# Nanobody changes against an HPt domain-containing protein from Maridesulfovibrio

The target is an HPt domain-containing protein from Maridesulfovibrio; the sequence used may be one domain of it. HPt domains typically relay phosphoryl groups in bacterial signalling. The binder is a nanobody. Both the structures and the changes in binding described here are computed, not measured.

Target sequence: MLGESTYIVKIDPDLIDLAPVLMESLNQELDKMMLHIDDANFEKIEELAHSSRGAALTFGFDAYARKLRQLKKTSLDKDVLETIIIFKELRLLLDNVEFI

Starting binder sequence: DVQLVESGGGLVQPGGSLRLSCAASGRRFKLMDMGWFRQAPGKEREFVVAIDDDGITKDAVSLEGRFTISRDNAKNTVYLQINSLRPEDTAVYYCASYLPDTDEISVDESSYNYWGQGTLVTVSS

The two are predicted to dock like this:
């Protein structure tokens, strides 16, 4: 609760008009990854994490991208508990974004 | 939470080598960046070397590559190999860690959330 913090993203001015589309895409891909835990499809989770990471890095979402790198690692290890924790951490980042 | 315990310090002669170990606890060790800092008598604590979760390292340029970090995630352990020891390497060596939020390894001690108690390395003159 009190551990929440703003996720400051320094975005290239040339890309700011695309930020709403990126945010929608990242949220939708996170939703998809979270659904795949129900059927233990870690291969698909890793695939989506890889794709999302590329987009995140392009737009300067460095912390989100780093967390996706962590997600790929826990997915390859088939670590259900840690993967779920990282999903929550990813959602928290997206819910608290402020562009500068 | 992570707990870190250093070991392997002691008295060594100039030109010698020493290997320090850092035993880590906690389920998130494999996700963390790990580093070594040192504090010589009367000086501020300084960055020595660090390693990320994928094995990429960063070291202090002033130490000329004499300090090598490695990690063994299966044993939850980080190592510091110190070669060509000099009297000015005499210091308390600290293992430290943090959960990273970028792909870049931090050299700033304020980024490191977890610290060991330190182990003393003395290089005799």
């Amino acid at each position: 609760m009190l551990g929440e913090s703003t996720y400051i993203v320094k975005i290239d001015p040339d890309l700011i008009d695309l930020a709403p589309v990126l945010m929608e895409s990242l949220n939708q891909e996170l939703d998809k990854m979270m659904l795949h835990i129900d059927d233990a499809n870690f291969e698909k989770i890793e695939e989506l994490a890889h794709s999302s990471r590329g987009a995140a890095l392009t737009f300067g979402f460095d912390a989100y991208a780093r967390k996706l790198r962590q997600l790929k690692k826990t997915s390859l290890d088939k670590d259900v508990l840690e993967t779920i924790i990282i999903f929550k951490e990813l959602r928290l980042l997206l819910d608290n974004v402020e562009f500068i | 939470d992570v707990q870190l315990v250093e070991s392997g310090g002691g008295l060594v002669q100039p030109g010698g080598s020493l290997r320090l170990s850092c035993a880590a606890s906690g389920r998130r060790f494999k996700l963390m960046d790990m580093g070594w800092f040192r504090q010589a008598p009367g000086k501020e604590r300084e960055f020595v070397v660090a390693i990320d979760d994928d094995g990429i390292t960063k070291d202090a340029v002033s130490l000329e590559g004499r300090f090598t970090i490695s990690r063994d995630n299966a044993k939850n352990t980080v190592y510091l190999q110190i070669n060509s020891l000099r009297p000015e390497d005499t210091a308390v060596y600290y293992c430290a860690s943090y959960l990273p939020d970028t792909d870049e390894i931090s050299v700033d001690e304020s980024s490191y959330n977890y610290w060991g108690q330190g182990t003393l390395v003395t290089v005799s003159s």

Residues are numbered sequentially along each chain. In the starting model, the binder's three loops (CDR1, CDR2 and CDR3) sit mainly on target helices, over a surface of mixed charge. Binder Arg27, Arg28 and Lys30 in CDR1 face an acidic stretch of the target: Asp77, Asp79, Glu82 and Glu89. Binder Asp33 (CDR1), Asp52, Asp53 and Asp54 (CDR2) and Asp103 (CDR3) pair with a basic stretch: target Arg53, Arg66, Arg69 and Lys73. Between them, binder Leu31 packs against target Gln70 and Glu82. Binder Pro100 packs against target Arg66, and the backbone of binder Thr102 hydrogen-bonds to it.

## 1. Arg28Lys + Asp53His

Affinity of the binder for the target following Arg28Lys + Asp53His, with the starting design as reference, is predicted to decrease sharply. Arg28 (CDR1) forms salt bridges with target Glu82 and Glu89, though it also lies near the like-charged Lys67. Asp53 (CDR2) pairs with target Arg66 and Arg69. The variant's pose is too uncertain to show what replaces these contacts. Losing the negative charge at 53 may contribute, but the two changes are not separated. The starting design remains the working design.

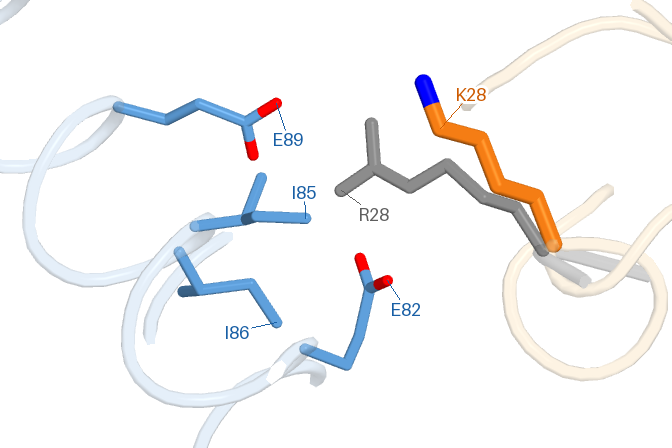
Arg28Lys, with the variant laid onto the earlier design's pose; the old side chain is gray, the new one orange, and target Glu82, Ile85, Ile86 and Glu89 are blue. These views use one predicted model apiece and draw its polar contacts as dashes; the description keeps to bonds found in a majority of the models.

## 2. Leu31Tyr + Asp53Gln

I'd call Leu31Tyr + Asp53Gln a clear loser for binding the target, as predicted. Leu31 (CDR1) packs against target Gln70 and Glu82, while Asp53 bridges to Arg66 and Arg69 and packs against Lys73. Neither new residue can be placed reliably. Gln is uncharged, so it cannot keep the salt bridges, and Tyr is bulkier than Leu; either could matter. The working design is unchanged.

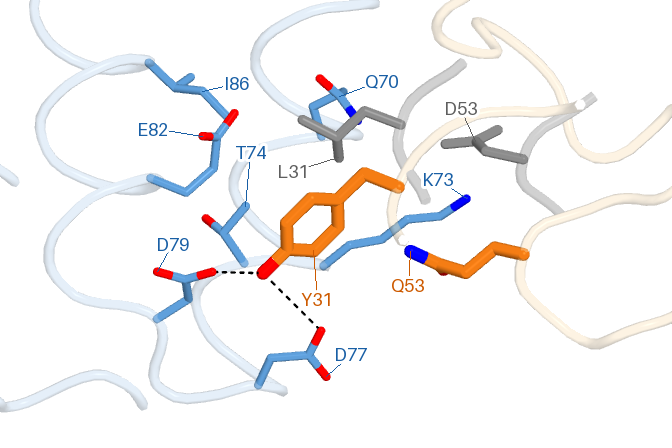
Leu31Tyr and Asp53Gln, with target Gln70, Lys73, Thr74, Asp77, Asp79, Glu82 and Ile86.

## 3. Arg28Ser + Lys30Ser

In terms of binding the target, Arg28Ser + Lys30Ser presumably makes the binder far inferior to the working design. Both positions are in CDR1. Arg28 pairs with target Glu82 and Glu89, and Lys30 with Asp77 and Asp79. The model gives no trustworthy position for either serine. The likely problem is the removal of two positive charges facing acidic residues, with no telling which matters more. The working design carries on as before.

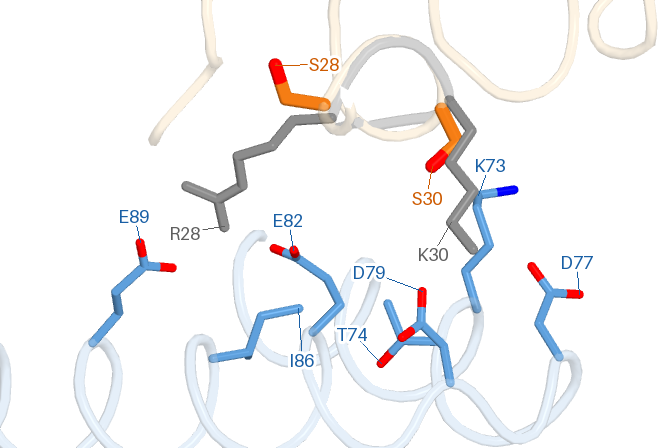
Arg28Ser and Lys30Ser, with the variant laid onto the earlier design's pose and target Lys73, Thr74, Asp77, Asp79, Glu82, Ile86 and Glu89 drawn.

## 4. Arg28Lys + Asp54Gln

For Arg28Lys + Asp54Gln, binding to the target is predicted to be much lower. Asp54 (CDR2) forms salt bridges with target Arg69 and Lys73, and Arg28 holds its pairs with Glu82 and Glu89. The new contacts cannot be read with confidence. Gln lacks the charge needed to pair with Arg69 and Lys73, which may explain part of the drop, but Arg28Lys is present too. The working design is still the starting one.

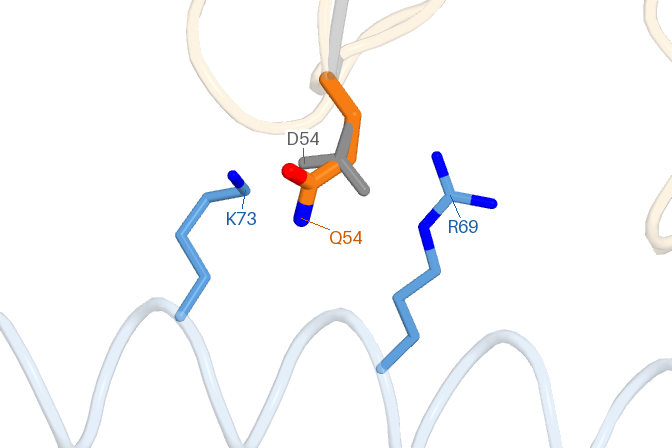
Asp54Gln, with the variant laid onto the earlier design's pose and target Arg69 and Lys73 drawn.

## 5. Lys30Arg + Thr102Ser

Affinity of the binder for the target following Lys30Arg + Thr102Ser, with the working design as reference, is predicted to increase. Arg30 (CDR1) keeps the salt bridges with target Asp77 and Asp79, and the backbone of Ser102 (CDR3) keeps its hydrogen bond to target Arg66. The backbone of binder Leu31 gains a hydrogen bond to target Gln70. That added bond may help, but the two changes share the credit. Both are carried forward, so the working design now has Arg30 and Ser102.

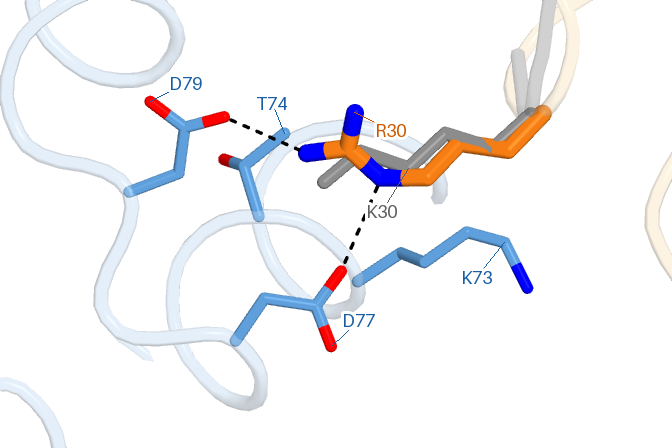
Lys30Arg, with target Lys73, Thr74, Asp77 and Asp79.

## 6. Arg30Ser + Leu31Phe

I'd call Arg30Ser + Leu31Phe a heavy loser for binding the target, on the model's prediction. In the working design, Arg30 pairs with target Asp77 and Asp79. Its neighbor Leu31 packs against target Gln70 and Glu82. The variant's placement is unclear at both positions. Serine removes a positive charge from an acidic surrounding, a plausible cause, while the larger Phe may add to the trouble. The working design keeps Arg30 and Leu31.

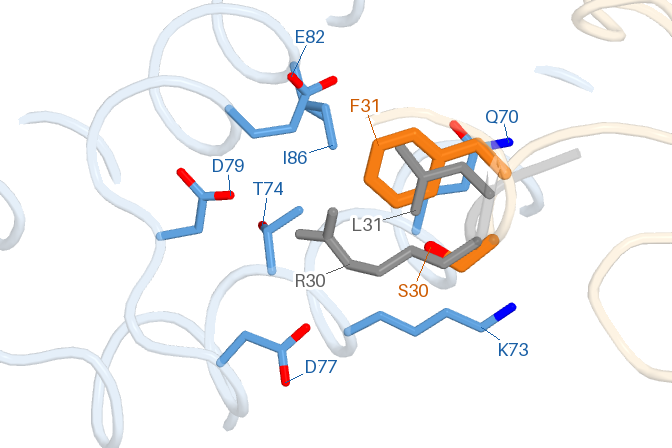
Leu31Phe and Arg30Ser, with target Gln70, Lys73, Thr74, Asp77, Asp79, Glu82 and Ile86.

## 7. Leu31Val

In terms of binding the target, Leu31Val presumably makes the binder far inferior to the working design. This change stands alone, so the result belongs to position 31. Leu31 packs against target Gln70 and Glu82 and hydrogen-bonds to Gln70 through its backbone. Where Val sits is not settled by the model. Val is also hydrophobic but smaller, so the loss may reflect reduced packing. The working design keeps Leu31.

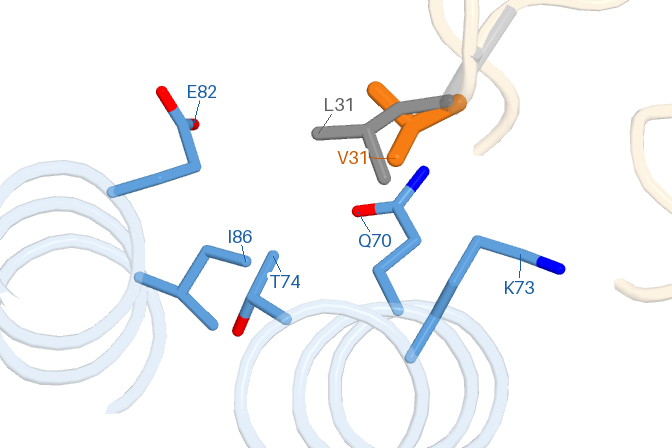
Leu31Val, with the variant laid onto the earlier design's pose and target Gln70, Lys73, Thr74, Glu82 and Ile86 drawn.

## 8. Arg30Lys + Leu31Gly

For Arg30Lys + Leu31Gly, predicted binding to the target is much lower. Lys at 30 preserves the positive charge that meets target Asp77 and Asp79, whereas Gly at 31 removes the whole side chain that packs against Gln70 and Glu82. No dependable contacts emerge for the variant. The missing Leu31 side chain is a reasonable suspect, though the pair does not prove it. The working design stands.

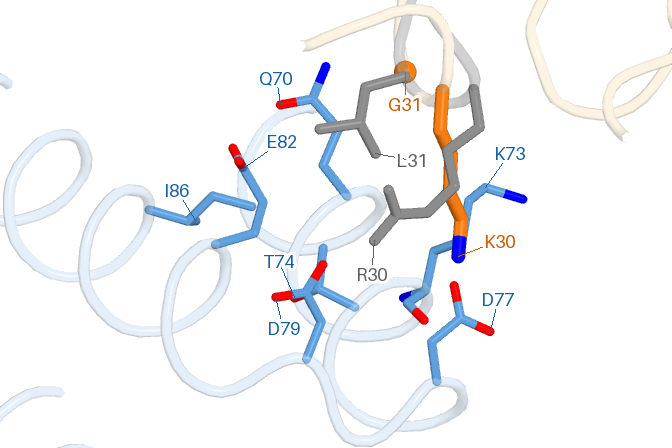
Arg30Lys and Leu31Gly, with the variant laid onto the earlier design's pose and target Gln70, Lys73, Thr74, Asp77, Asp79, Glu82 and Ile86 drawn.

## 9. Arg27Leu + Arg30Leu

Affinity of the binder for the target following Arg27Leu + Arg30Leu, with the working design as reference, is predicted to fall steeply. Arg27 (CDR1) loses its salt bridge with target Glu82, and Leu27 finds no lasting contact. Arg30 loses Asp77 and Asp79, leaving Leu30 with only a slight touch on target Lys73. Binder Asp53 gains a backbone hydrogen bond to Lys73 but no longer packs against it. Binder Arg28 also stops packing against Glu82. Swapping two charges for hydrophobic groups probably costs the acidic contacts. The working design is retained.

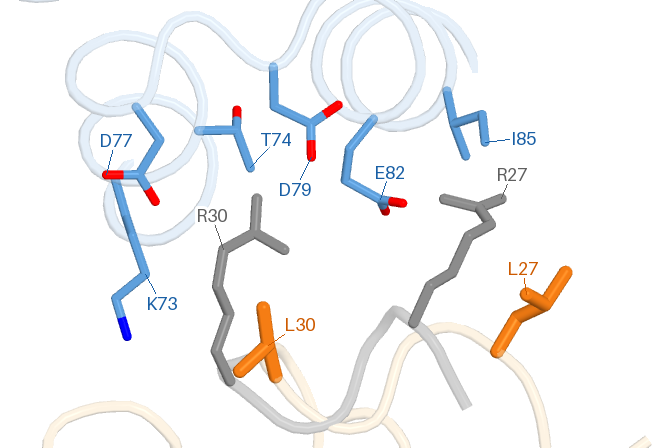
Arg30Leu and Arg27Leu, with target Lys73, Thr74, Asp77, Asp79, Glu82 and Ile85.

## 10. Leu99Asn

I'd call Leu99Asn a winner for binding the target, as a prediction. Leu99 (CDR3) makes only marginal contact with target Gln70, and Asn99 makes no steady contact at all. Elsewhere, binder Leu31 now also packs against target Lys73. Little is given up at 99, but the contacts do not clearly explain the gain. Asn99 joins Arg30 and Ser102 in the working design.

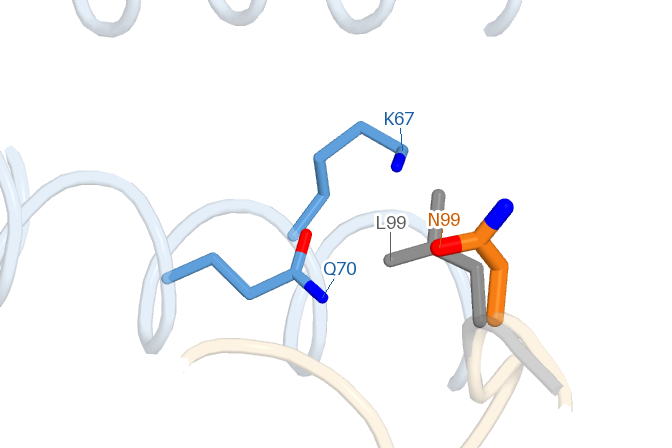
Leu99Asn, with target Lys67 and Gln70.

## 11. Asp54Leu

In terms of binding the target, Asp54Leu presumably makes the binder far inferior to the working design. Asp54 gives up its salt bridges with target Arg69 and Lys73. Leu54 instead packs against target Arg53 and Gly54, and binder Leu31 no longer packs against Glu82. The new hydrophobic contact evidently does not make up for the lost charge pairing. The working design keeps Asp54.

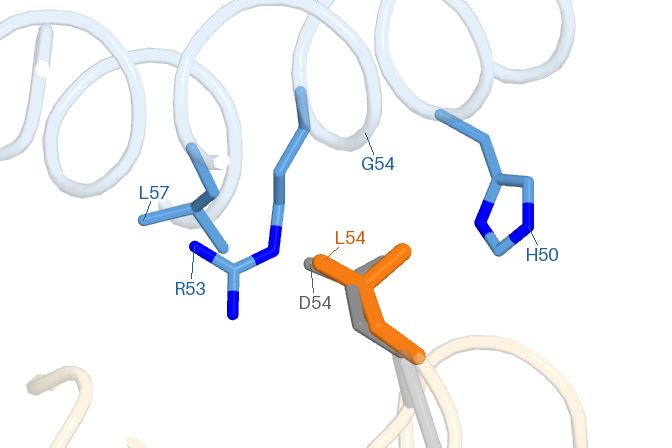
Asp54Leu, with the old binder laid onto the new pose and target His50, Arg53, Gly54 and Leu57 drawn.

## 12. Arg30Asn + Asp52Glu

For Arg30Asn + Asp52Glu, binding to the target is predicted to be much lower. Glu52 (CDR2) retains the salt bridge that Asp52 makes with target Arg69. Asn30, however, loses Asp77 and Asp79 and merely brushes target Lys73. The lost charge at 30 is the more visible defect, although the longer Glu52 cannot be cleared of blame. The working design remains in place.

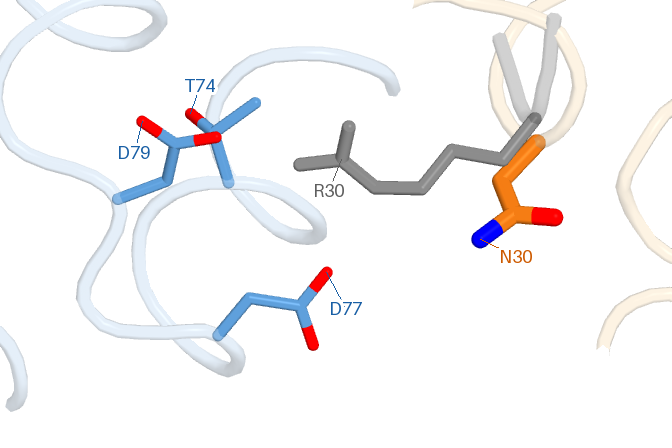
Arg30Asn, with target Thr74, Asp77 and Asp79.

## 13. Asp33Gln

Affinity of the binder for the target following Asp33Gln, with the working design as reference, is predicted to decrease. Asp33 (CDR1) forms a salt bridge with target Arg66; Gln33 holds no stable contact. Binder Asp53 also loses its salt bridge with target Arg69. Gln is polar but uncharged, which probably makes it a poor partner for this basic surface. The working design keeps Asp33.

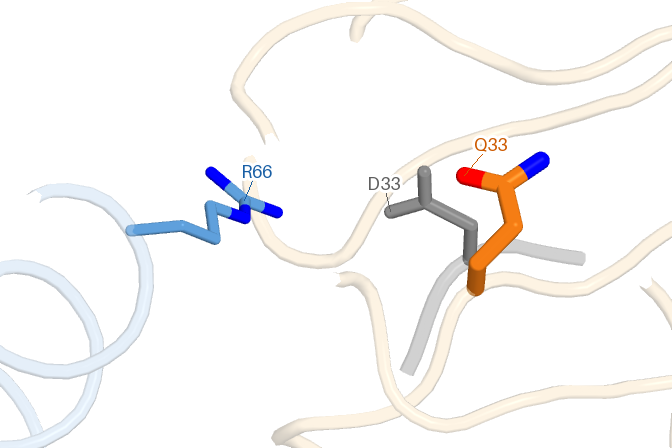
Asp33Gln, with target Arg66.

## 14. Arg30Gly

I'd call Arg30Gly a loser for binding the target, going by the prediction. With no side chain, Gly30 cannot form the salt bridges that Arg30 makes with target Asp77 and Asp79, and has only a faint contact with Lys73. As the sole change, it supports the inference that charge at 30 matters. Arg30 stays in the working design.

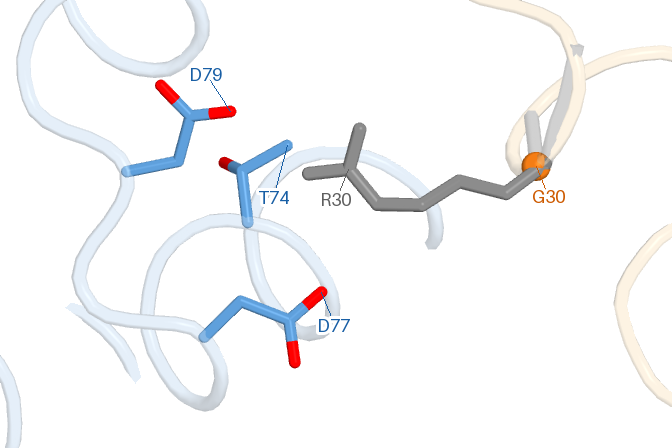
Arg30Gly, with target Thr74, Asp77 and Asp79.

## 15. Pro100Gln

In terms of binding the target, Pro100Gln presumably makes the binder far inferior to the working design. Pro100 (CDR3) packs against target Arg66, while Gln100 scarcely meets it. The weaker packing fits the direction of the result, but seems a thin explanation for so large a drop. Pro100 is kept.

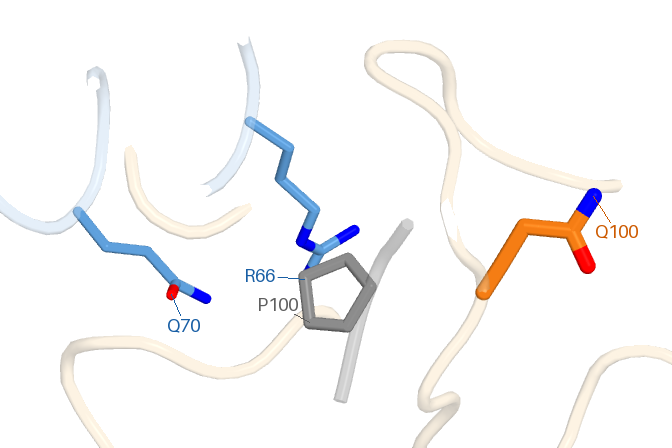
Pro100Gln, with target Arg66 and Gln70.

## 16. Arg28Tyr

For Arg28Tyr, predicted binding to the target is much lower. Arg28 pairs with target Glu82 and Glu89 and packs against Glu82, despite the nearby Lys67. Tyr28 has no clearly resolved position. An aromatic ring offers bulk but no positive charge, so the loss of pairing with the two acids is the likeliest cause. The working design keeps Arg28.

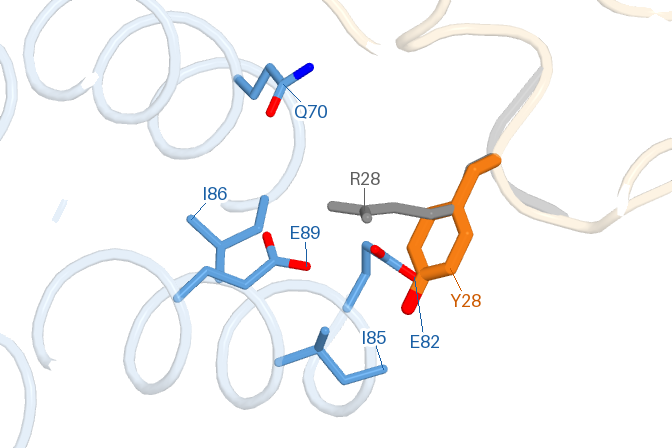
Arg28Tyr, with the variant laid onto the earlier design's pose and target Gln70, Glu82, Ile85, Ile86 and Glu89 drawn.

## 17. Arg30Pro

Affinity of the binder for the target following Arg30Pro, with the working design as reference, is predicted to drop substantially. Pro30 makes no steady contact, so the salt bridges with target Asp77 and Asp79 disappear. Binder Asp53 gains a salt bridge and a backbone hydrogen bond to Lys73, and binder Asp54 packs against Arg69. These gains apparently do not offset the missing positive charge. The working design is unchanged.

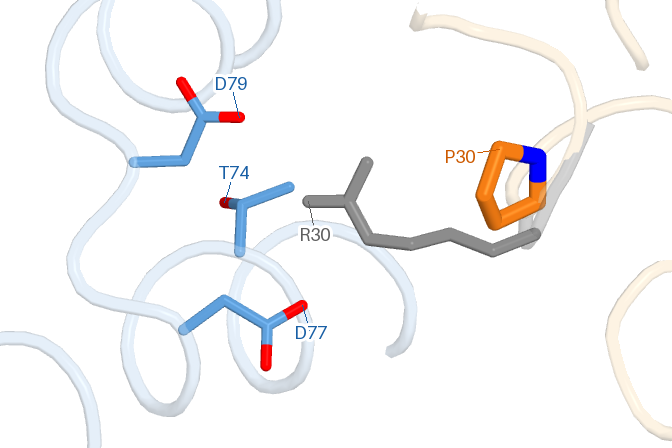
Arg30Pro, with target Thr74, Asp77 and Asp79.

## The final design

The best design overall is the starting nanobody with Lys30Arg, Leu99Asn and Thr102Ser. Its predicted binding is far better than that of the starting design, and its modelled interface carries moderate confidence.

Final binder sequence: DVQLVESGGGLVQPGGSLRLSCAASGRRFRLMDMGWFRQAPGKEREFVVAIDDDGITKDAVSLEGRFTISRDNAKNTVYLQINSLRPEDTAVYYCASYNPDSDEISVDESSYNYWGQGTLVTVSS

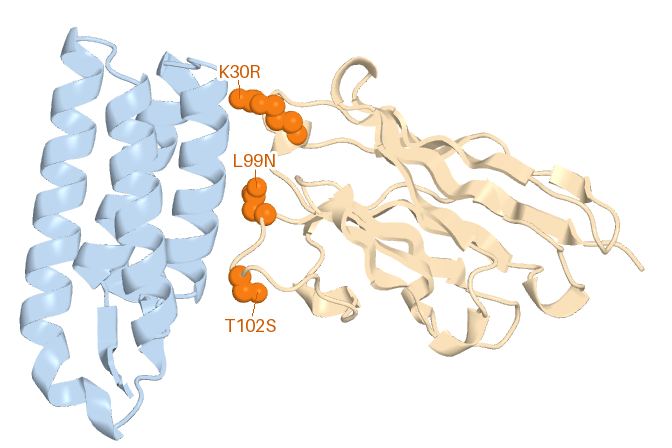
The whole final complex, with the target pale blue, the binder pale orange, and the side chains that differ from the start shown as orange spheres.

## What this target wants from a binder

The predictions favor a binder that matches the target's charges. Toward target Asp77, Asp79, Glu82 and Glu89, they favor positive side chains in CDR1. Arg30 has the firmest support: Gly and Pro each fail there alone. Lys also pairs with the acids, but its comparison with Arg always comes with another change. Arg28 is supported by the failure of Tyr alone; Lys at 28 fails only in combinations. Arg27 is tested only alongside position 30, so its own weight is uncertain.

Toward target Arg66, Arg69 and Lys73, the predictions favor Asp at binder positions 33 and 54, where single changes to Gln and Leu respectively do worse. Asp53 probably belongs with them, though it is replaced only in pairs. Asp52 is less clear, since Glu keeps its contact. Asp103 pairs with the same basic region but is never varied.

Between the charged areas, Leu31 appears to need its particular size: Val fails alone, while Gly, Phe and Tyr fail in company. Pro100 is favored over Gln, and Asn99 over Leu, the latter without a clear contact-based reason. Ser102 is acceptable beside Arg30, but its separate effect is unknown. The main things to avoid are uncharged replacements at the key charged positions and any resizing of Leu31.